Designing a minibinder against a MobA/MobL family protein

A target methionine lies at the heart of this site on a MobA/MobL family protein from Enterobacteriaceae, where it meets both a strand and a helix of the 73-residue starting binder. All structures here are predictions, and every outcome comes from computed assessment of those interfaces rather than from measurement.

Target sequence: MALYRLEMQNVSRANGVSSVAKAAYRHRSVMVDHRTGEIHGEKSANRDDLVYAEILAPDNTPDFLIKSSNDLWNYVEKTEKRKDARTAKEFKITLPCELTNEQNIKLLREYLKKNFTDKGIICDFVIHNDKDNKHAHVMITTREITLSGFR

Starting binder: MNFFEKIGYSINSLGLKLTKKEKYRYEFRHGKNSLVVERDEKGNFFITVEISSKLYEKALEIFMKLAKELLKH

Co-folded model of the target and the binder:
Amino acid sequence: MALYRLEMQNVSRANGVSSVAKAAYRHRSVMVDHRTGEIHGEKSANRDDLVYAEILAPDNTPDFLIKSSNDLWNYVEKTEKRKDARTAKEFKITLPCELTNEQNIKLLREYLKKNFTDKGIICDFVIHNDKDNKHAHVMITTREITLSGFR
Amino acid sequence: MNFFEKIGYSINSLGLKLTKKEKYRYEFRHGKNSLVVERDEKGNFFITVEISSKLYEKALEIFMKLAKELLKH
């Protein structure tokens, strides 16, 4: 009987970690961190295990923020002033193999909406599938979004 | 009430009991199922849940609740 793993932790500048870098790796894409000028994700961009990607946001979220994961996390990095800012929380969630991709997406969307999006928090999630080891990576903002930006 | 006291009864609803308590690490376990909460000196937290498929939906619910409680940490 397989065990399912659920993990969470901070994304923190104090540990030398950019939320843009984390997003680039998760999305299997190349992103530029405009705050630092660094390019991230080049090594992981060639991986072909990305099954799905979606940004869930409150209805009142300005559209320009969520056009892409790169835009979202660059806005977060620009907004957070402190050198030791905790820019996001990240989750790694094992997904049941007996559920279809569509069922797992629906499950994740429901939990993320109820717990975060309905509370003003933006969620950026992907699903990876590596040889029947299907899992989600979720990044959530730490601040509530409003019509004028992060609170 | 501290964070661990707030979540203790939620963790107990998974049938897990505190089996190891260290300064920065609490371990809850029953059989092969476990939940570990760790903190570093900077206040970052790490939560790792390992559970069977039978408990998955309940564990996911509690996991999301914990994430909500820790949003400001």

That methionine is Met8. The binder's fourth strand pairs with the backbone of target Tyr4, Leu6 and Met8, while its second helix covers target Phe91, Ile93, Tyr111 and Phe116. Below, residues numbered 32 to 73 are the binder's and all others are the target's. Each trial mutates the template, meaning the best design so far, and is compared with it.

Trial 1 makes I47N/I51M/L71V. Ile47 pairs with and rests against Met8, Ile51 pairs with Tyr4, and Leu71 grazes Lys89 and Ile140. Computed binding goes down. Val71 settles against Lys89, Phe116 and Ile140, but Asn47 now pairs with Leu6 and Met51 with Ala2. The strand has slipped by two residues, perhaps because asparagine is a poor partner for hydrophobic Met8.

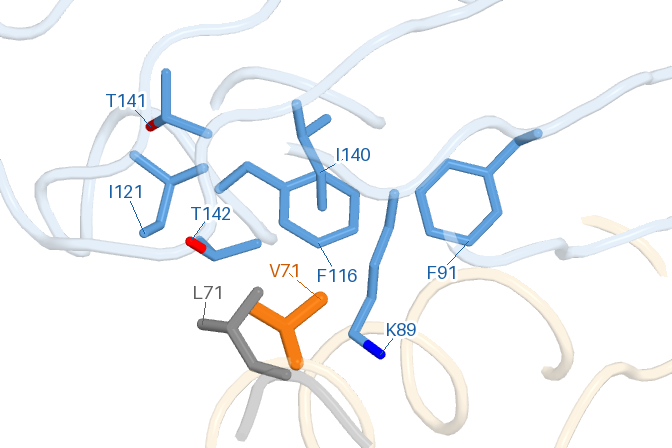
L71V, with the old side chain gray, the new one orange, and target residues including Lys89, Phe116 and Ile140 blue. Each close-up shows one of several predicted models, with close polar atoms joined by dashes; only those that persist from model to model count as bonds in the text.

In trial 2, F46Y adds a hydroxyl to a strand residue lying against Gln9. Predicted binding is about the same, and the template stays. Tyr46 meets Glu7, and Phe45 replaces Ile47 as the backbone partner of Met8, so altered strand pairing need not be costly in itself.

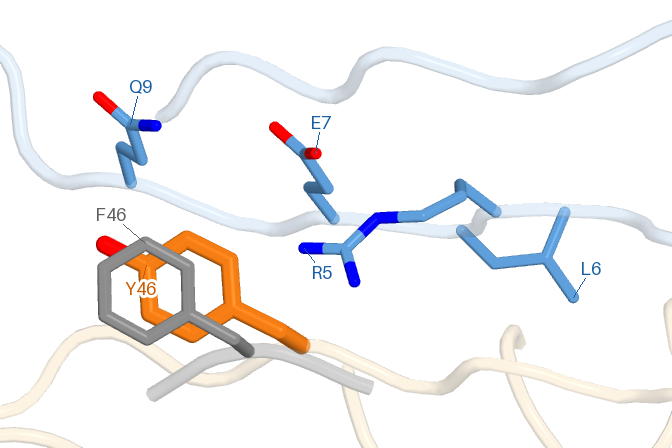
F46Y near target Glu7 and Gln9, with the old binder laid onto the new pose.

Trial 3 tests A59K at a helix position in faint contact with Leu6. The calculation strongly disfavors it. Lys59 reaches Tyr4, and the binder shifts. A long, charged side chain probably fits badly so near the hydrophobic center of the interface.

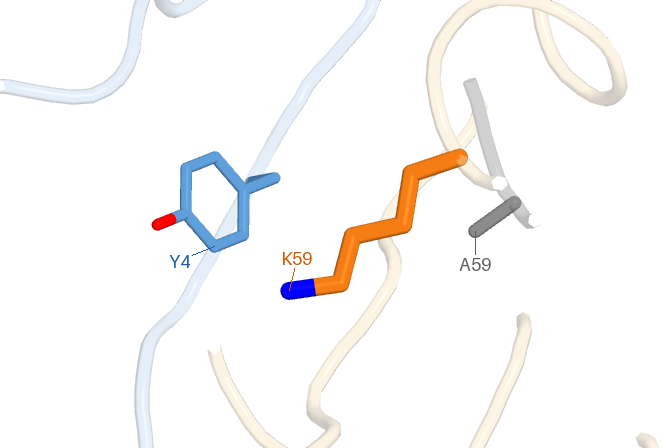
A59K beside target Tyr4, with the old binder overlaid on the new pose.

Trial 4 combines S52G/M64Q/L71Y. Helix residue Met64 lies among Tyr111, Leu112, Asn115 and Phe116, while the two loop residues only skim the target. This design is predicted to bind far worse. The binder moves, Gln64 lacks the Leu112 and Phe116 contacts, and Tyr71 leans on Lys89. A polar amide in a hydrophobic patch is a plausible cause, though it is not tested alone.

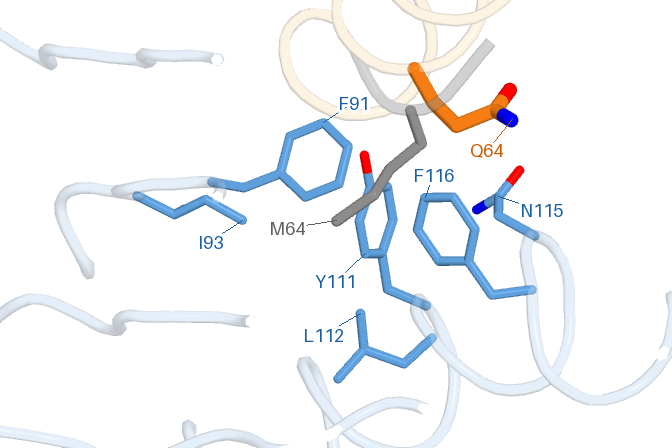
M64Q among target Tyr111, Leu112, Asn115 and Phe116.

Trial 5 introduces F45N/E50L/Y56F. Phe45 brushes Met8, Glu50 forms a salt bridge with Arg5, and Tyr56 sits against Tyr4 and Pro96 while hydrogen bonding to the Thr94 backbone. The set underperforms in silico. In a shifted pose, Asn45 pairs with Met8, Leu50 meets Met1 and Leu3, and Phe56 adds Leu95 and Leu107. Losing the salt bridge and the hydroxyl's bond may outweigh this packing.

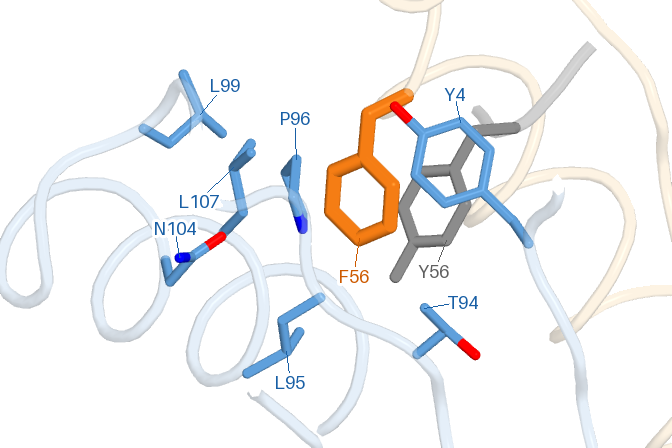
Y56F with target Tyr4, Thr94, Pro96 and Leu107.

Trial 6, F45N/L66F/L71D, changes residues with only marginal contacts, the first two near Met8 and the last near Lys89. It is expected to hurt binding. Asn45 pairs with Met8, Phe66 finds no stable partner, and Asp71 forms a salt bridge with Lys89. That bridge may not repay the removal of hydrophobic side chains.

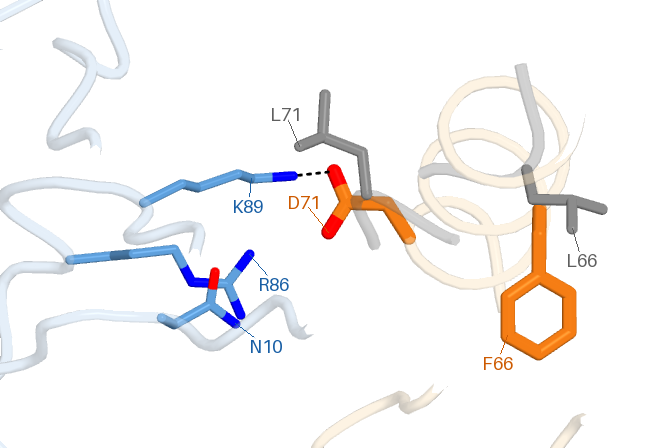
L71D and L66F with target Asn10, Arg86 and Lys89, the old binder overlaid on the new pose.

Trial 7 makes I47Q/K68L, replacing the strand's partner for Met8 and a helix lysine that hydrogen bonds to Asn115. Computed binding falls. Leu68 trades that bond for contact with Phe116 and Lys119, and Gln47 slides to Leu6. This echoes Asn47 and suggests that polar residues suit the position poorly, although either mutation could be responsible.

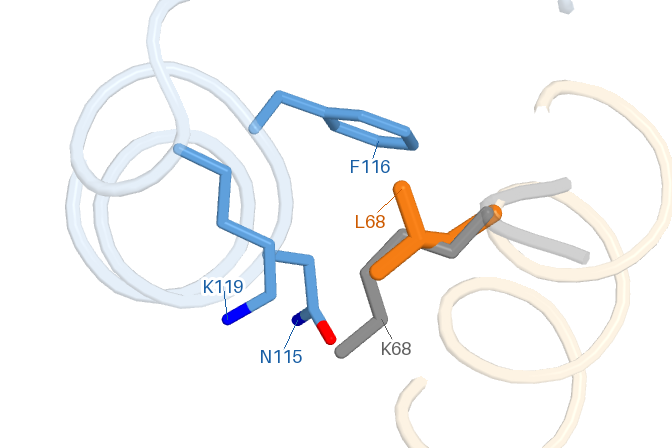
K68L beside target Asn115, Phe116 and Lys119.

In trial 8, E50D/E57K shortens the acid paired with Arg5 and reverses a helix charge at the edge of Tyr111. The calculation sees little difference, so the template is retained. Asp50 loses the salt bridge, while Lys57 lies on Leu107 and makes a backbone hydrogen bond to Tyr111. Either the effects cancel or both are small.

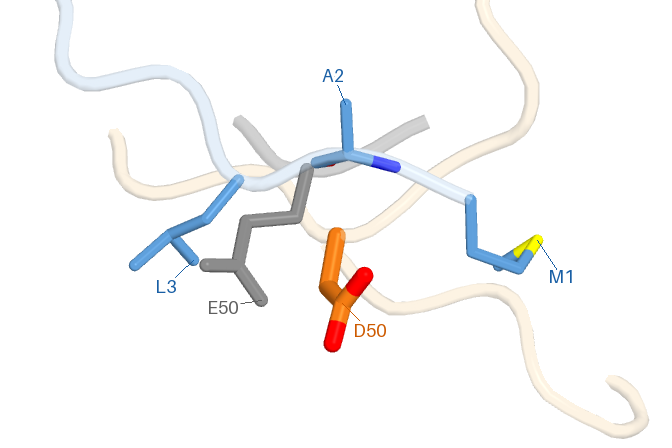
E50D near target Met1, Ala2 and Leu3, with the old binder overlaid on the new pose.

Trial 9 tests K42N/N44D/E57F. Lys42 hydrogen bonds to Ala14 and Arg86, Asn44 bonds to Arg86, and Glu57 hardly reaches Tyr111. The design outperforms in silico and becomes the template. Asn42 keeps only the Arg86 bond, Asp44 forms a salt bridge with Arg86 and bonds to Asn10, and Phe57 covers Leu107. Leu71 also closes onto Lys89, Phe116 and Ile140. Charge pairing and hydrophobic burial may both contribute.

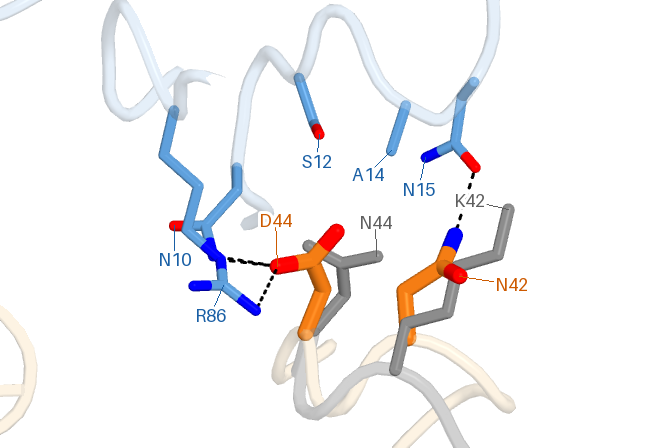
N44D and K42N with target Asn10, Ala14 and Arg86.

Trial 10 applies L71K to that loop leucine, now against Lys89, Phe116 and Ile140. Computed binding drops sharply. Lys71 holds no lasting contact, and Asp44 loses its salt bridge. A positive charge likely suits neither the hydrophobic patch nor neighboring Lys89.

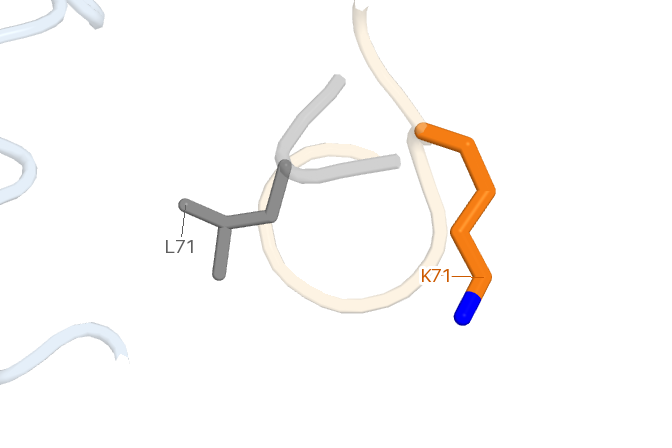
L71K, with the old binder overlaid on the new pose and no target residue near enough to draw.

Trial 11 combines N33L/I47W/F63Y. Asn33 grazes Leu3, Ile47 rests on Met8, and helix residue Phe63 spans Leu6, Glu7, Met8, Phe91 and Ile93. The set is strongly disfavored by the calculation. Leu33 has no firm contact and Trp47 keeps Met8, but Tyr63 retains only Leu6 and Ile93. Its hydroxyl may be hard to bury, though tryptophan's bulk could also matter.

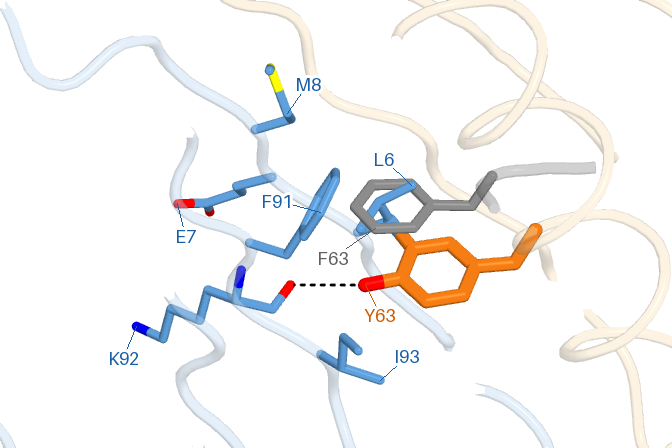
F63Y among target Leu6, Met8, Phe91 and Ile93.

Trial 12 makes V49Q/Y56A. Val49 pairs with and touches Leu6, and Tyr56 engages Tyr4, Thr94 and Pro96. Predicted binding is much worse. The binder shifts, Gln49 pairs with Tyr4, and Ala56 reaches only Pro96 and Glu98. Both strand and helix appear to lose an anchor.

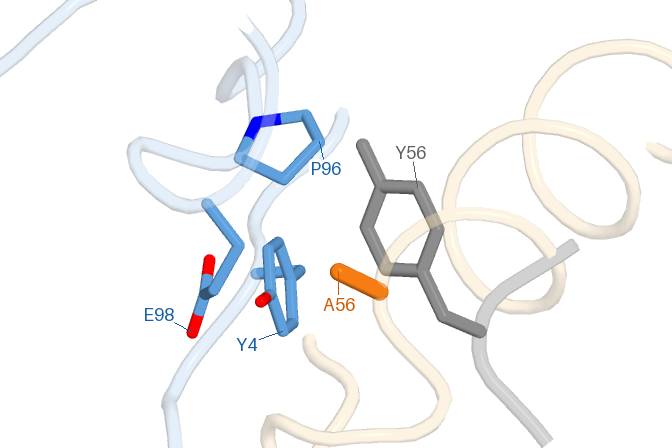
Y56A near target Tyr4, Pro96 and Glu98, with the old binder overlaid on the new pose.

Trial 13, I47L/F63S, changes the isoleucine on Met8 and the ring between Leu6 and Phe91. It underperforms by a wide margin in silico. The binder cannot be placed reliably, so no new contacts can be read. Removing the central ring seems a likelier cause than the conservative leucine swap.

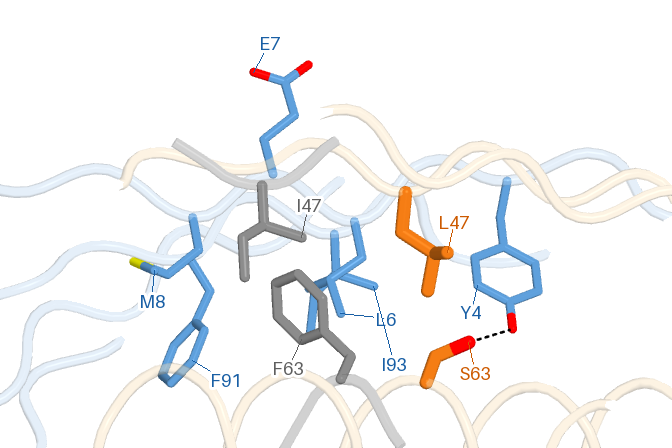
F63S and I47L with target Leu6, Met8, Phe91 and Ile93.

Trial 14 introduces D44N/L66A/A67L. Asp44 holds Asn10 and Arg86, Leu66 skims Met8, and Ala67 faces Met8, Phe91 and Phe116 from the helix. These mutations are expected to hurt greatly. Asn44 moves to Gln9 without the salt bridge, Ala66 grazes Leu6, and Leu67 adds Leu6 as the strand slips. Lost charge, lost packing and crowding are all possible causes.

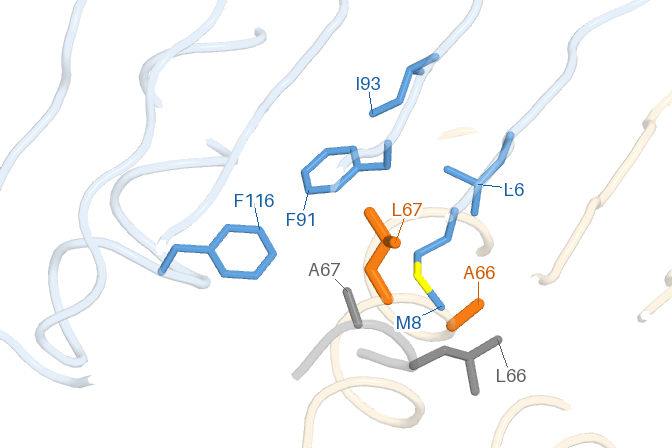
A67L and L66A near target Leu6, Met8, Phe91 and Phe116.

In trial 15, A67G removes the methyl group facing Met8, Phe91 and Phe116. Computed binding goes up, and the mutation joins the template. Gly67 scarcely touches those residues, but Phe45 now rests on Met8, and Asp44 exchanges its Asn10 hydrogen bond for bonds to Ser12 and Asn15. Glycine usually destabilizes a helix, but here the freed space may let the neighboring strand seat better.

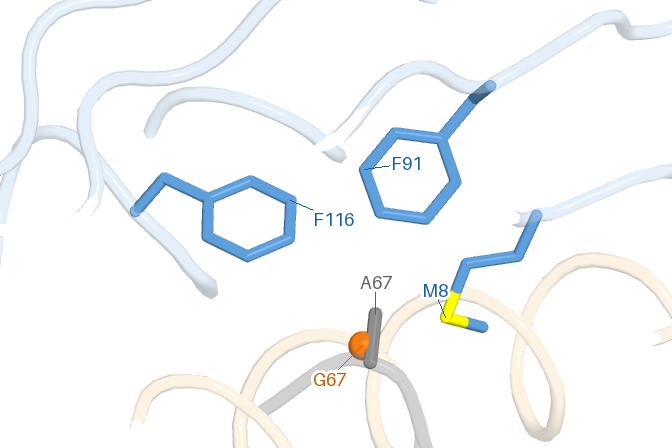
A67G facing target Met8, Phe91 and Phe116.

Trial 16 tests E61N/L66A on the helix, where Glu61 lies against Tyr111 and Leu66 now contacts Met8. The pair is predicted to bind far worse. Asn61 keeps Tyr111, but Ala66 hardly reaches Met8, and Phe45 loses its bonds to Asn10. Leu66 may support the packing around Met8, though the lost charge at 61 could contribute.

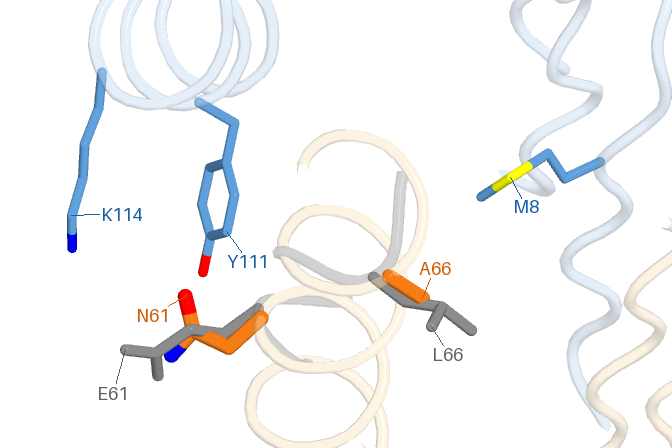
E61N and L66A with target Met8, Tyr111 and Lys114.

Trial 17 makes V49A/E61D/M64F. Val49 pairs with Leu6, Glu61 touches Tyr111, and Met64 meets Ile93, Tyr111 and Leu112. The calculation disfavors the set. Asp61 gains a salt bridge with Lys114 and Phe64 adds Asn115 and Phe116, yet Ala49 slips to Tyr4 and Asp44 loses Ser12. The added helix contacts apparently cannot offset the disturbed strand.

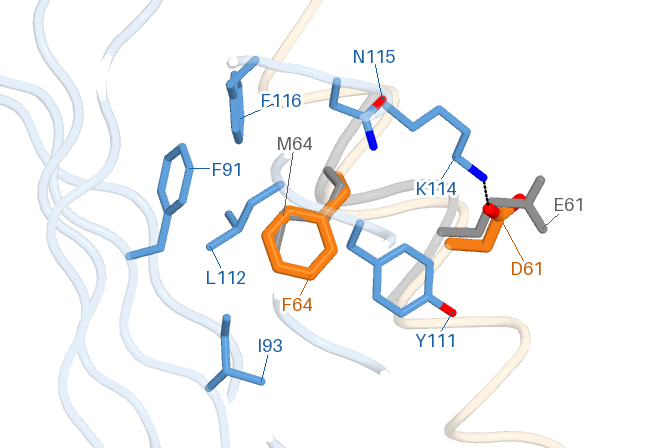
M64F and E61D among target Tyr111, Lys114, Asn115 and Phe116.

Trial 18 combines F46K/S52V. Phe46 lies across Glu7 and Gln9, and loop residue Ser52 touches Met1. The design is predicted to bind better and becomes the template. Lys46 keeps Gln9, while Val52 only brushes Ala2 and Leu3. The contacts do not explain the gain.

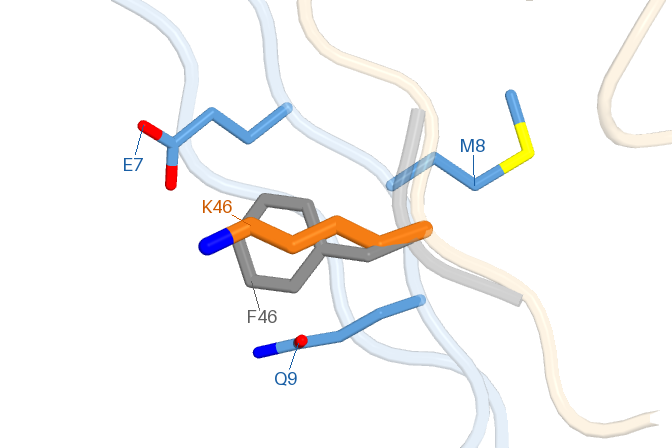
F46K beside target Glu7, Met8 and Gln9.

The best design overall carries K42N/N44D/F46K/S52V/E57F/A67G. Its interface is modelled with confidence, and it is predicted to bind far better than the start.

Final binder: MNFFEKIGYSINSLGLKLTKKEKYRYEFRHGKNSLVVERDENGDFKITVEIVSKLYFKALEIFMKLGKELLKH

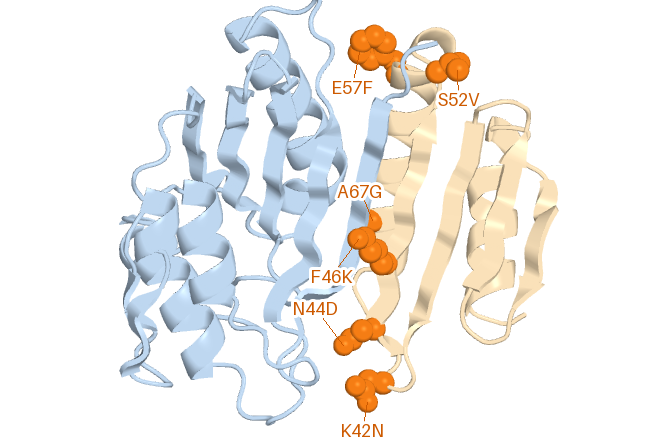
The final complex, with the target pale blue, the binder pale orange, and side chains that differ from the start as orange spheres.

The predictions favor a binder strand that pairs Phe45, Ile47, Val49 and Ile51 with target Asn10, Met8, Leu6 and Tyr4. In the best design, acids flank this hydrophobic run, with Asp44 facing target Arg86 and the apparently less essential Glu50 facing Arg5. On the helix, the favored pattern is aromatic Tyr56, Phe57 and Phe63, hydrophobic Leu60, Met64 and Leu66, and glycine at 67, followed by Leu71 in the loop near target Phe116.

The clearest things to avoid, each tested alone, are lysines at 59 and 71. Combined mutations also argue, less directly, against polar residues at 45, 47, 49, 63 and 64, alanine at 49, 56 and 66, and bulk at 67. An extra salt bridge does not ensure better computed binding when the hydrophobic packing changes with it.